# Side-chain edits in a minibinder against a bacterial DNA repair methyltransferase

Target, bacterial methylated-DNA--protein-cysteine methyltransferase: MHARRRVSSPVGDWVLEGSDDGLHRVYLPREAPPVSHIDALPCALLDLAAVEFEEYFSGRRRSWTFPALPLTGTVFQRRVWTHLSAIPFGTTMTYGQVAARLGSPGAARAVGGANGANPLPVVVPCHRVVATSSLGGYSGGLDVKTFLLALEGART

Starting design, a 90-residue minibinder: MKALERAIELLSEEMEKRSDGFSEEAKRAMRRALKKLLEIAKEFEGTEEEEEFFFKHFLGLVAVYYLGEEEGKRLIEEVWKKVKEESEKQ

Backbone model:
Amino acid sequence: MHARRRVSSPVGDWVLEGSDDGLHRVYLPREAPPVSHIDALPCALLDLAAVEFEEYFSGRRRSWTFPALPLTGTVFQRRVWTHLSAIPFGTTMTYGQVAARLGSPGAARAVGGANGANPLPVVVPCHRVVATSSLGGYSGGLDVKTFLLALEGART
Amino acid sequence: MKALERAIELLSEEMEKRSDGFSEEAKRAMRRALKKLLEIAKEFEGTEEEEEFFFKHFLGLVAVYYLGEEEGKRLIEEVWKKVKEESEKQ
């Protein structure tokens, strides 16, 4: 049985979804489902995750201590998300750089698609991937991406 | 057997050994998580470097959650090292 927790931030409320086996989904503020009785279901793992997201949003945390489980995704998408997770806090890579690390240097557009399909934003740091001369896109809006990058002290 | 799959098997064995002090509810949750991690590991296709990153940054965090940051991180590193040593003897 899954549970949800709402977490406030300067750019709106996020929703965390998961169970006692891990975090399964992060919903960006403008994509968050309605709050319901599932917020009240006991889930110590999600309580921890919510606290850690609050610490991250306040600049007090850079890494996570709970399992996050990308239960969906194609083989290609999961490879992209793995490479995203290697991008250090406060740094960025371009879509082309991620494609090159995958061994597919012509696949920057496909990397952008996989980046946008990320079920675990923030934890899997899709916000750290940018275009060569711009922020690129972001499913939750560029204000959210700008906020996350500024929070991390990243140069764009 | 892939390195990532073997890593989850070894991690599971080591966490079971360390679970004597856990409540029965915590043991059941841990076993469910480890079973799901093994399924994810079996479906993962990538380079060994990608498997290492996936283990250390995603799947292995189950050890941090249940054992604490210091012991969990140490176990993650020890498990991956052992998997590499096993594969080099093959």

The site on the target has a largely nonpolar center, formed by loop residues F66 to P70 and V124. It is bordered by an acidic loop (D20, D21), a helix carrying R78, R79, H83 and S85, and the helical leucines L45 and L48. The binder meets this surface mainly through helices 2 and 3.

All structures and outcomes described here are computed, and none is measured. Each variant is made from the best design so far, the incumbent, and compared with it. Target residues are labeled as such, and all others belong to the binder.

## The target's loops and charged borders

Y66->L alters a helix 3 tyrosine that only grazes target D20. The variant is a poorer predicted binder and is dropped. L66 finds no lasting partner, and although L61 gains target P67, I40 leaves target L69 and F54 leaves target P70. The tyrosine may support neighboring side chains, since its own contact does little to explain the result.

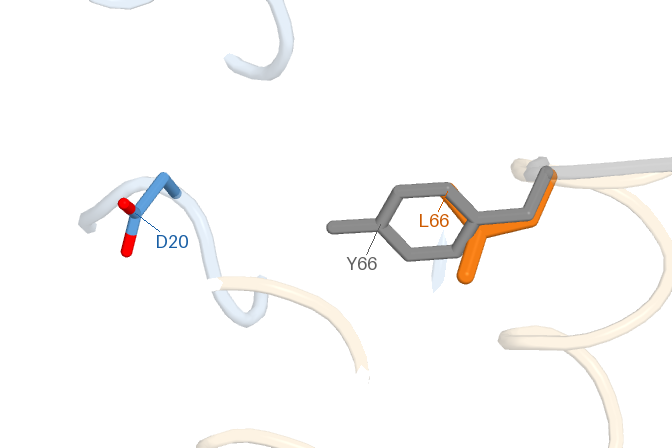
Y66->L near target D20, with the old side chain in gray, the new one in orange and target residues in blue. These views use one predicted model apiece and draw its polar contacts as dashes; the description keeps to bonds found in a majority of the models.

In helix 2, I40->M replaces an isoleucine resting against target L69. Predicted binding is reduced, so I40 stays. The methionine reaches target L69 and P70, while F54 loses target P70. A flexible chain may simply be taking over its neighbor's surface, at a greater cost in ordering.

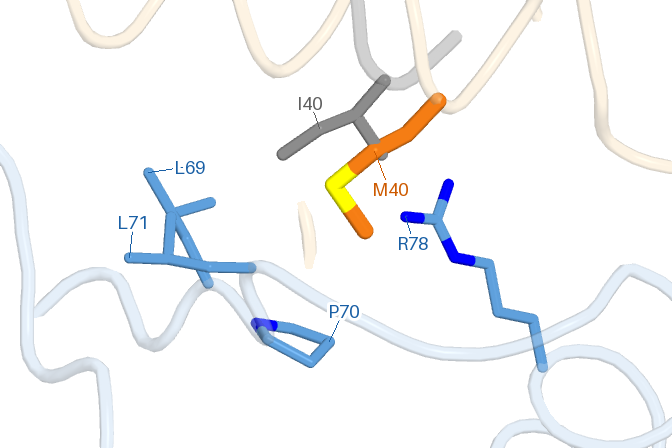
I40->M beside target L69, P70, L71 and R78.

E50->Q + L59->Y changes helix 3, where E50 forms a salt bridge with target R79 and both packs against and hydrogen-bonds to target H83. L59 brushes target L69. The pair comes out far behind in the prediction. The binder shifts, Q50 keeps only the hydrogen bond, and Y59 lies at the edge of target T82. Removing the negative charge is a plausible cause, though the bulkier tyrosine may contribute.

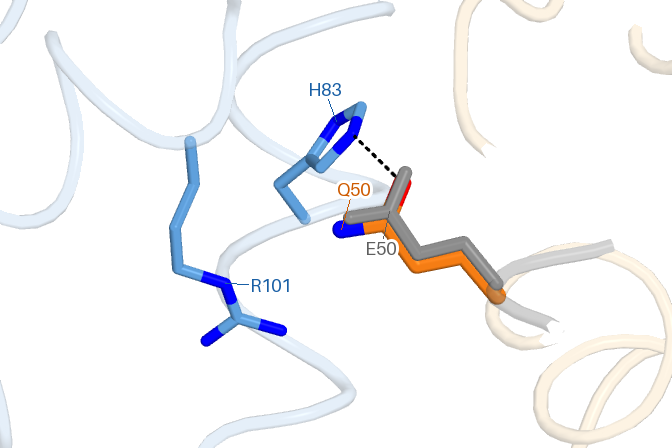
E50->Q with target H83 and R101, the earlier binder superimposed on the new pose.

R32->E + E69->K reverses the charges of a helix 2 arginine paired with target D20 and a helix 4 glutamate skimming target T65. By the model, this variant is much less likely to bind. E32 sits close to the similarly charged target D21, and K69 has no consistent contact. Repulsion at the acidic loop probably matters, but neither edit is tested alone.

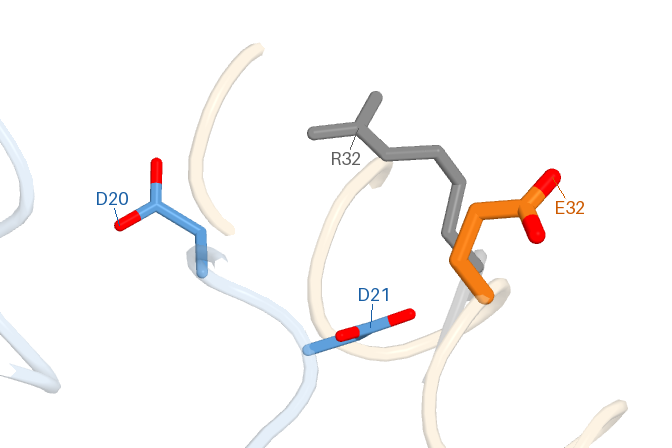
R32->E facing target D20 and D21.

L37->I + E43->K involves a leucine lying on target L69 and a glutamate salt-bridged to target R78, both in helix 2. Predicted binding is essentially unchanged, and the starting design remains the incumbent. I37 preserves the nonpolar contact, K43 scarcely reaches target R78, and L61 picks up target P67. The salt bridge appears dispensable, as exposed ion pairs often are, unless the other changes offset its loss.

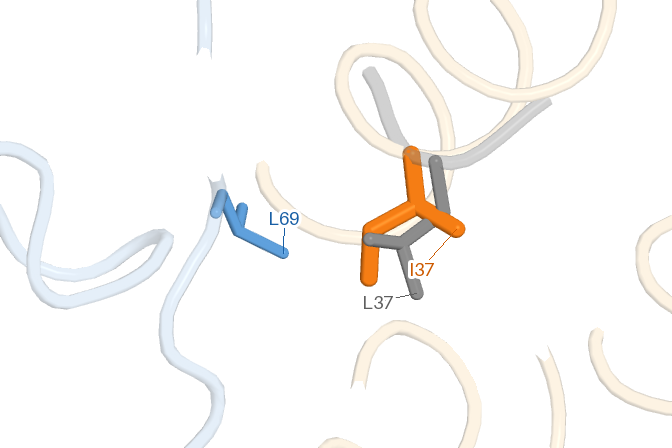
L37->I against target L69.

## Around the nonpolar center

V64->T + Y65->V edits adjacent helix 3 residues. V64 contacts target T65, while Y65 lies against target L45, L48 and P67 and hydrogen-bonds to the backbone of target L45. The combination is computed to be strongly unfavorable. T64 bonds to the backbone of target T65, but V65 contacts only target F66. A short branched side chain presumably cannot replace a ring that spans the leucine patch and places a hydroxyl at its edge.

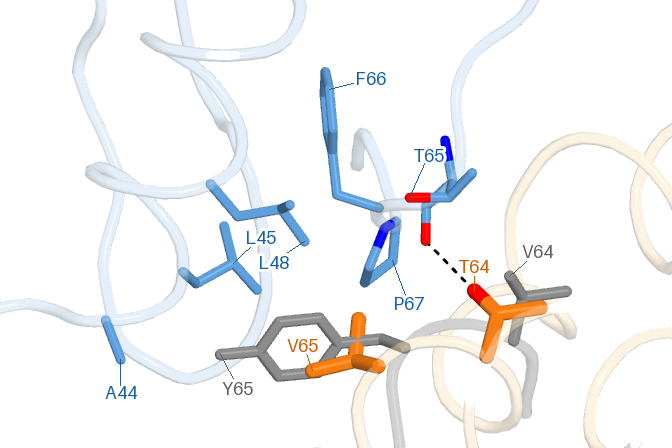
V64->T + Y65->V among target L45, L48, T65, F66 and P67.

R32->Y + K36->Y puts aromatic rings in place of the basic residues that pair with target D20 and D21, respectively. The result is a much poorer predicted binder. Y32 rests on target D21, and Y36 covers target L69 and L71 while hydrogen-bonding to the backbone of target P70, which F54 no longer contacts. The added packing apparently fails to make up for the lost attraction to the acidic loop.

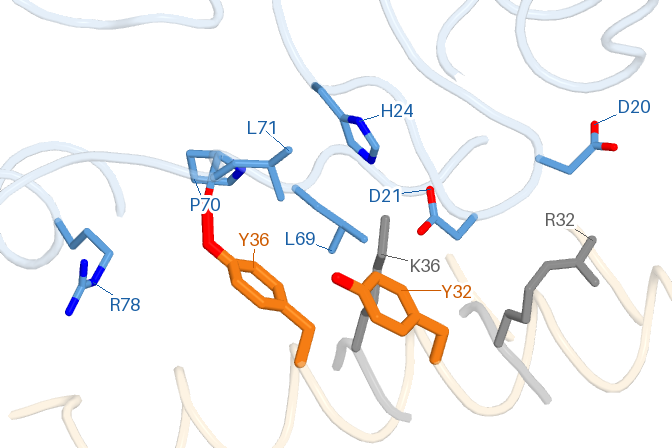
R32->Y + K36->Y with target D20, D21, L69, P70 and L71.

R32->K + F58->Y exchanges the arginine paired with target D20 for lysine and adds a hydroxyl to the helix 3 ring lying on target S85 and V124. Predicted binding is greatly improved, and this variant becomes the incumbent. Y58 keeps the ring's contacts, adds target A68 and P70, and hydrogen-bonds to the backbone of target W81. Neighboring H57 now packs against target S85 and bonds to its side chain and backbone. K32 has no stable partner, and the E43 salt bridge to target R78 disappears. The tyrosine is the likelier source of the gain, since its hydroxyl can fix a packed ring to the target backbone, but no variant isolates it.

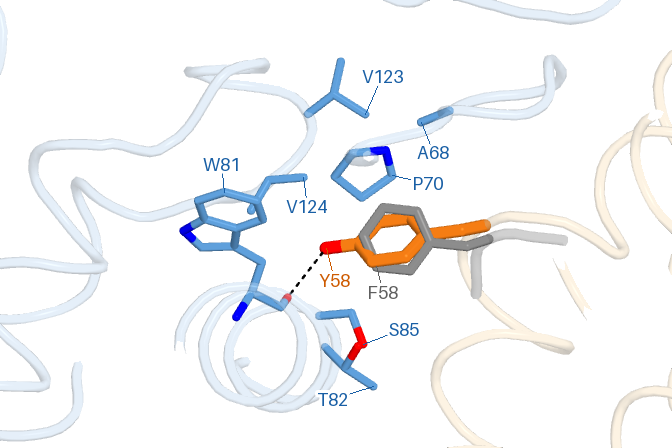
F58->Y surrounded by target A68, P70, W81, S85 and V124.

## Along binder helix 3 and its helix 2 neighbors

E50->K + V64->H changes the glutamate that engages target R79 and H83 and the valine on target T65. The variant falls far behind the new incumbent in the prediction. The binder moves, K50 retains only packing against target H83, and H64 stays on target T65. As with the glutamine variant, losing the acid opposite target R79 may be responsible, although the histidine could also play a part.

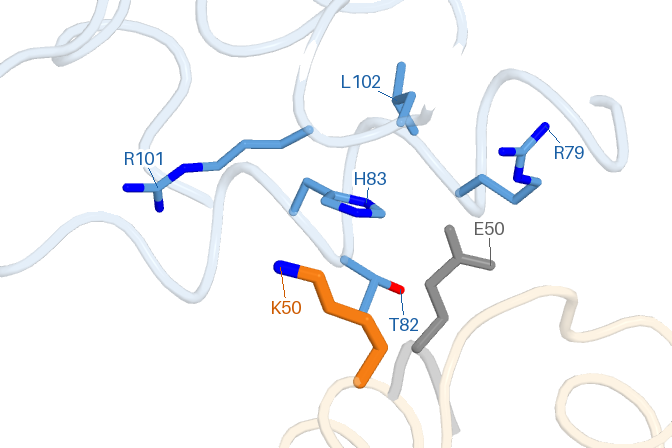
E50->K near target R79, T82, H83 and R101.

F54->N + H57->T replaces the rings that meet target P70 and target S85 and A86, respectively, with small polar groups. The model makes this variant far less likely to bind. N54 hydrogen-bonds to target T82, T57 hardly reaches target S85, and Y58 loses target A68. The new hydrogen bond seems a poor trade for the packing of the rings and the polar contacts of the histidine.

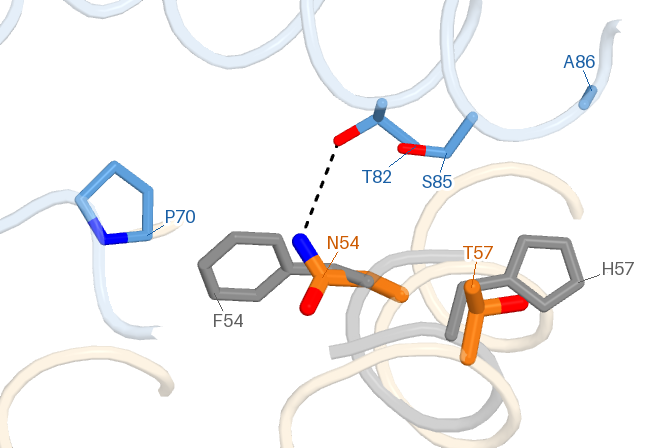
F54->N + H57->T with target P70, T82, S85 and A86.

K36->N + F54->T shortens the lysine salt-bridged to target D21 and the phenylalanine on target P70. This pair is computed to be unfavorable. Only glancing contacts remain, from N36 to target D21 and L69 and from T54 to target T82, and H57 loses its bond to the backbone of target S85. Lost charge and lost nonpolar bulk could each account for the decline.

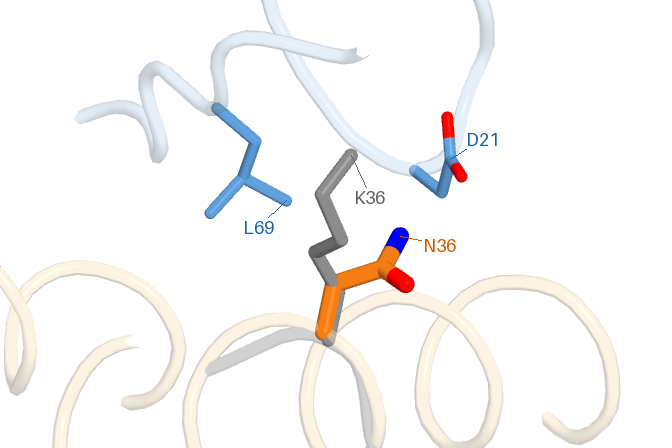
K36->N beside target D21 and L69, the earlier binder superimposed on the new pose.

A33->K + L61->K introduces lysines at a helix 2 alanine touching target D21 and a helix 3 leucine lying on target F66 and P67. Predicted binding is sharply reduced. K33 and K61 hydrogen-bond to the backbones of target D20 and W64, respectively, while H57 loses its hydrogen bonds to target S85. K33 forms no salt bridge despite the nearby acids, and a charge at position 61 probably suits the nonpolar loop poorly.

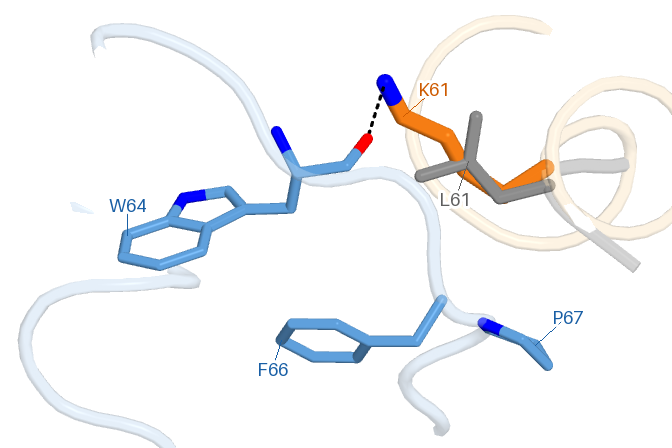
L61->K next to target W64, F66 and P67.

In F54->K + V64->L, the ring on target P70 becomes a lysine and the valine on target T65 becomes a larger aliphatic residue. The variant is a far poorer predicted binder. It cannot be placed reliably on the target, so no contacts are available to explain the result. Burying a charge at position 54 is one possible cause.

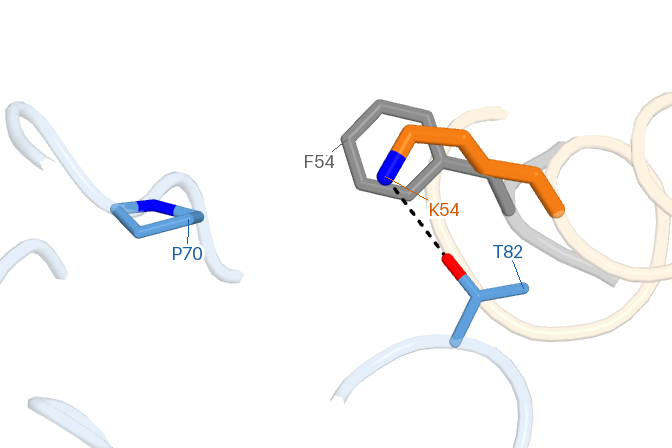
F54->K with target P70 and T82.

E49->K + E50->Y removes adjacent helix 3 acids, the first just reaching target H83 and the second engaging target R79 and H83. These edits are computed to be highly unfavorable. The binder's placement is again too uncertain to assign contacts. Every variant lacking E50 fares much worse, which suggests a need for its charge, although each also carries another edit.

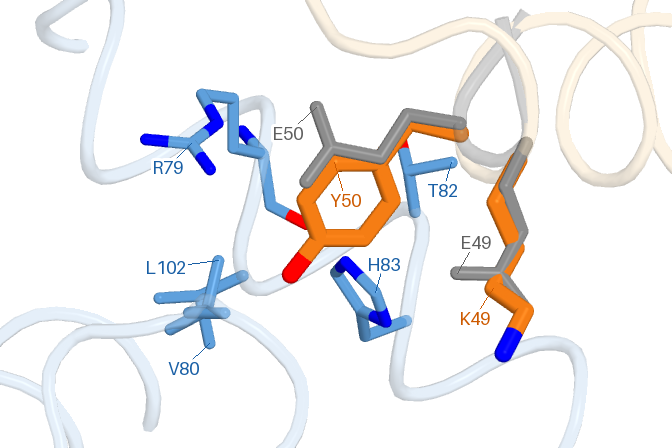
E49->K + E50->Y near target R79, T82 and H83, the variant superimposed on the earlier design's pose.

F53->L trims a helix 3 ring that rests on target A86. The variant comes out ahead in the prediction and becomes the incumbent. L53 keeps that contact, K32 forms a salt bridge with target D20, A29 regains the same residue, and K36 reaches target L69. Meanwhile I40 loses target L69, F54 loses target P70, and H57 loses its bond to the backbone of target S85. The smaller side chain may let helix 2 settle closer to the acidic loop.

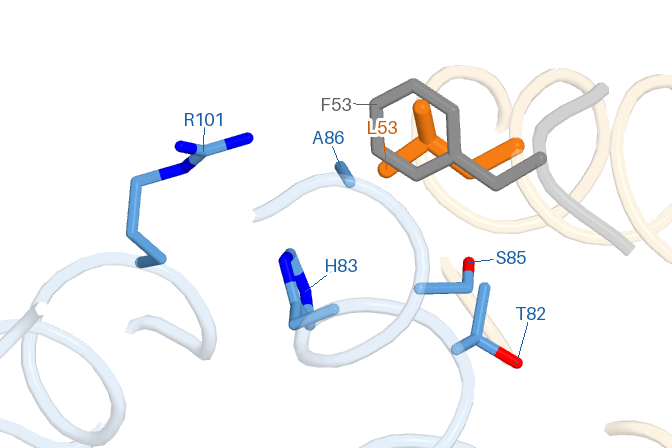
F53->L among target T82, H83, S85, A86 and R101.

E49->W + L61->T replaces a glutamate now salt-bridged to target R101 and a leucine now lying against target W64. By the model, the variant is much less likely to bind, and the incumbent stands. W49 only skims target H83 and R101, and T61 makes faint contact with target F66 and P67. Y65 also loses target T65 and F66. The missing ion pair and the thinner packing along the loop are both plausible causes.

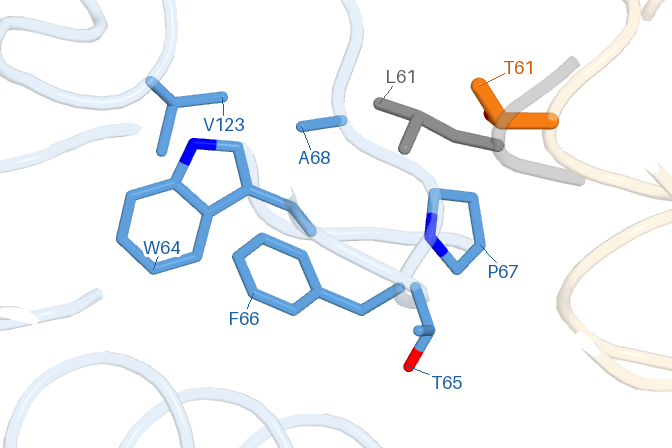
L61->T alongside target W64, T65, F66 and P67.

## The whole interface

The best design overall carries R32->K + F53->L + F58->Y. It is a far better predicted binder than the starting design, and its interface is modelled with confidence.

Final design: MKALERAIELLSEEMEKRSDGFSEEAKRAMRKALKKLLEIAKEFEGTEEEEELFFKHYLGLVAVYYLGEEEGKRLIEEVWKKVKEESEKQ

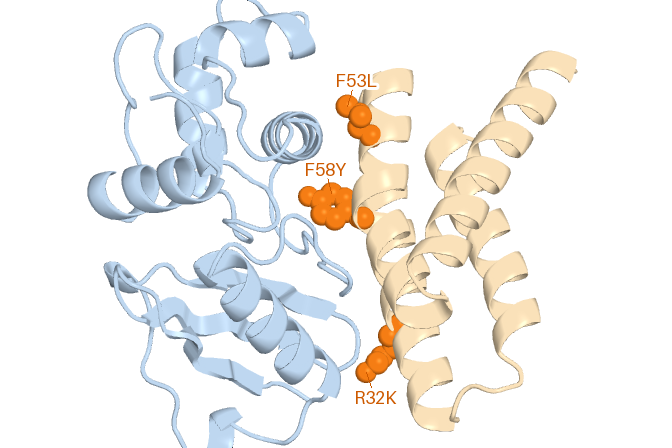
The final complex, with the target in pale blue, the binder in pale orange and the side chains from R32->K + F53->L + F58->Y as orange spheres.

The predictions favor a nonpolar center with matched charges on either side. Tyrosine suits position 58, over target P70 and V124, although its hydrogen bond to target W81 is absent from the final model. Tyrosine also suits position 65, across target L45, L48 and P67. Leucine is preferred to phenylalanine at 53, and isoleucine to methionine at 40. At the borders, the favored arrangement has basic residues at 32 and 36 facing target D20 and D21, and glutamate at 50 facing target R79 and H83. E49 may help by pairing with target R101, whereas the charge at 43 seems less important.

The predictions also favor keeping F54, H57, L61 and Y66, though the evidence for most positions comes from paired edits. They argue against an acid facing the acidic loop, against lysine or small polar residues at 54 and 61, and against giving up the salt bridges at 32 and 36 for aromatic packing.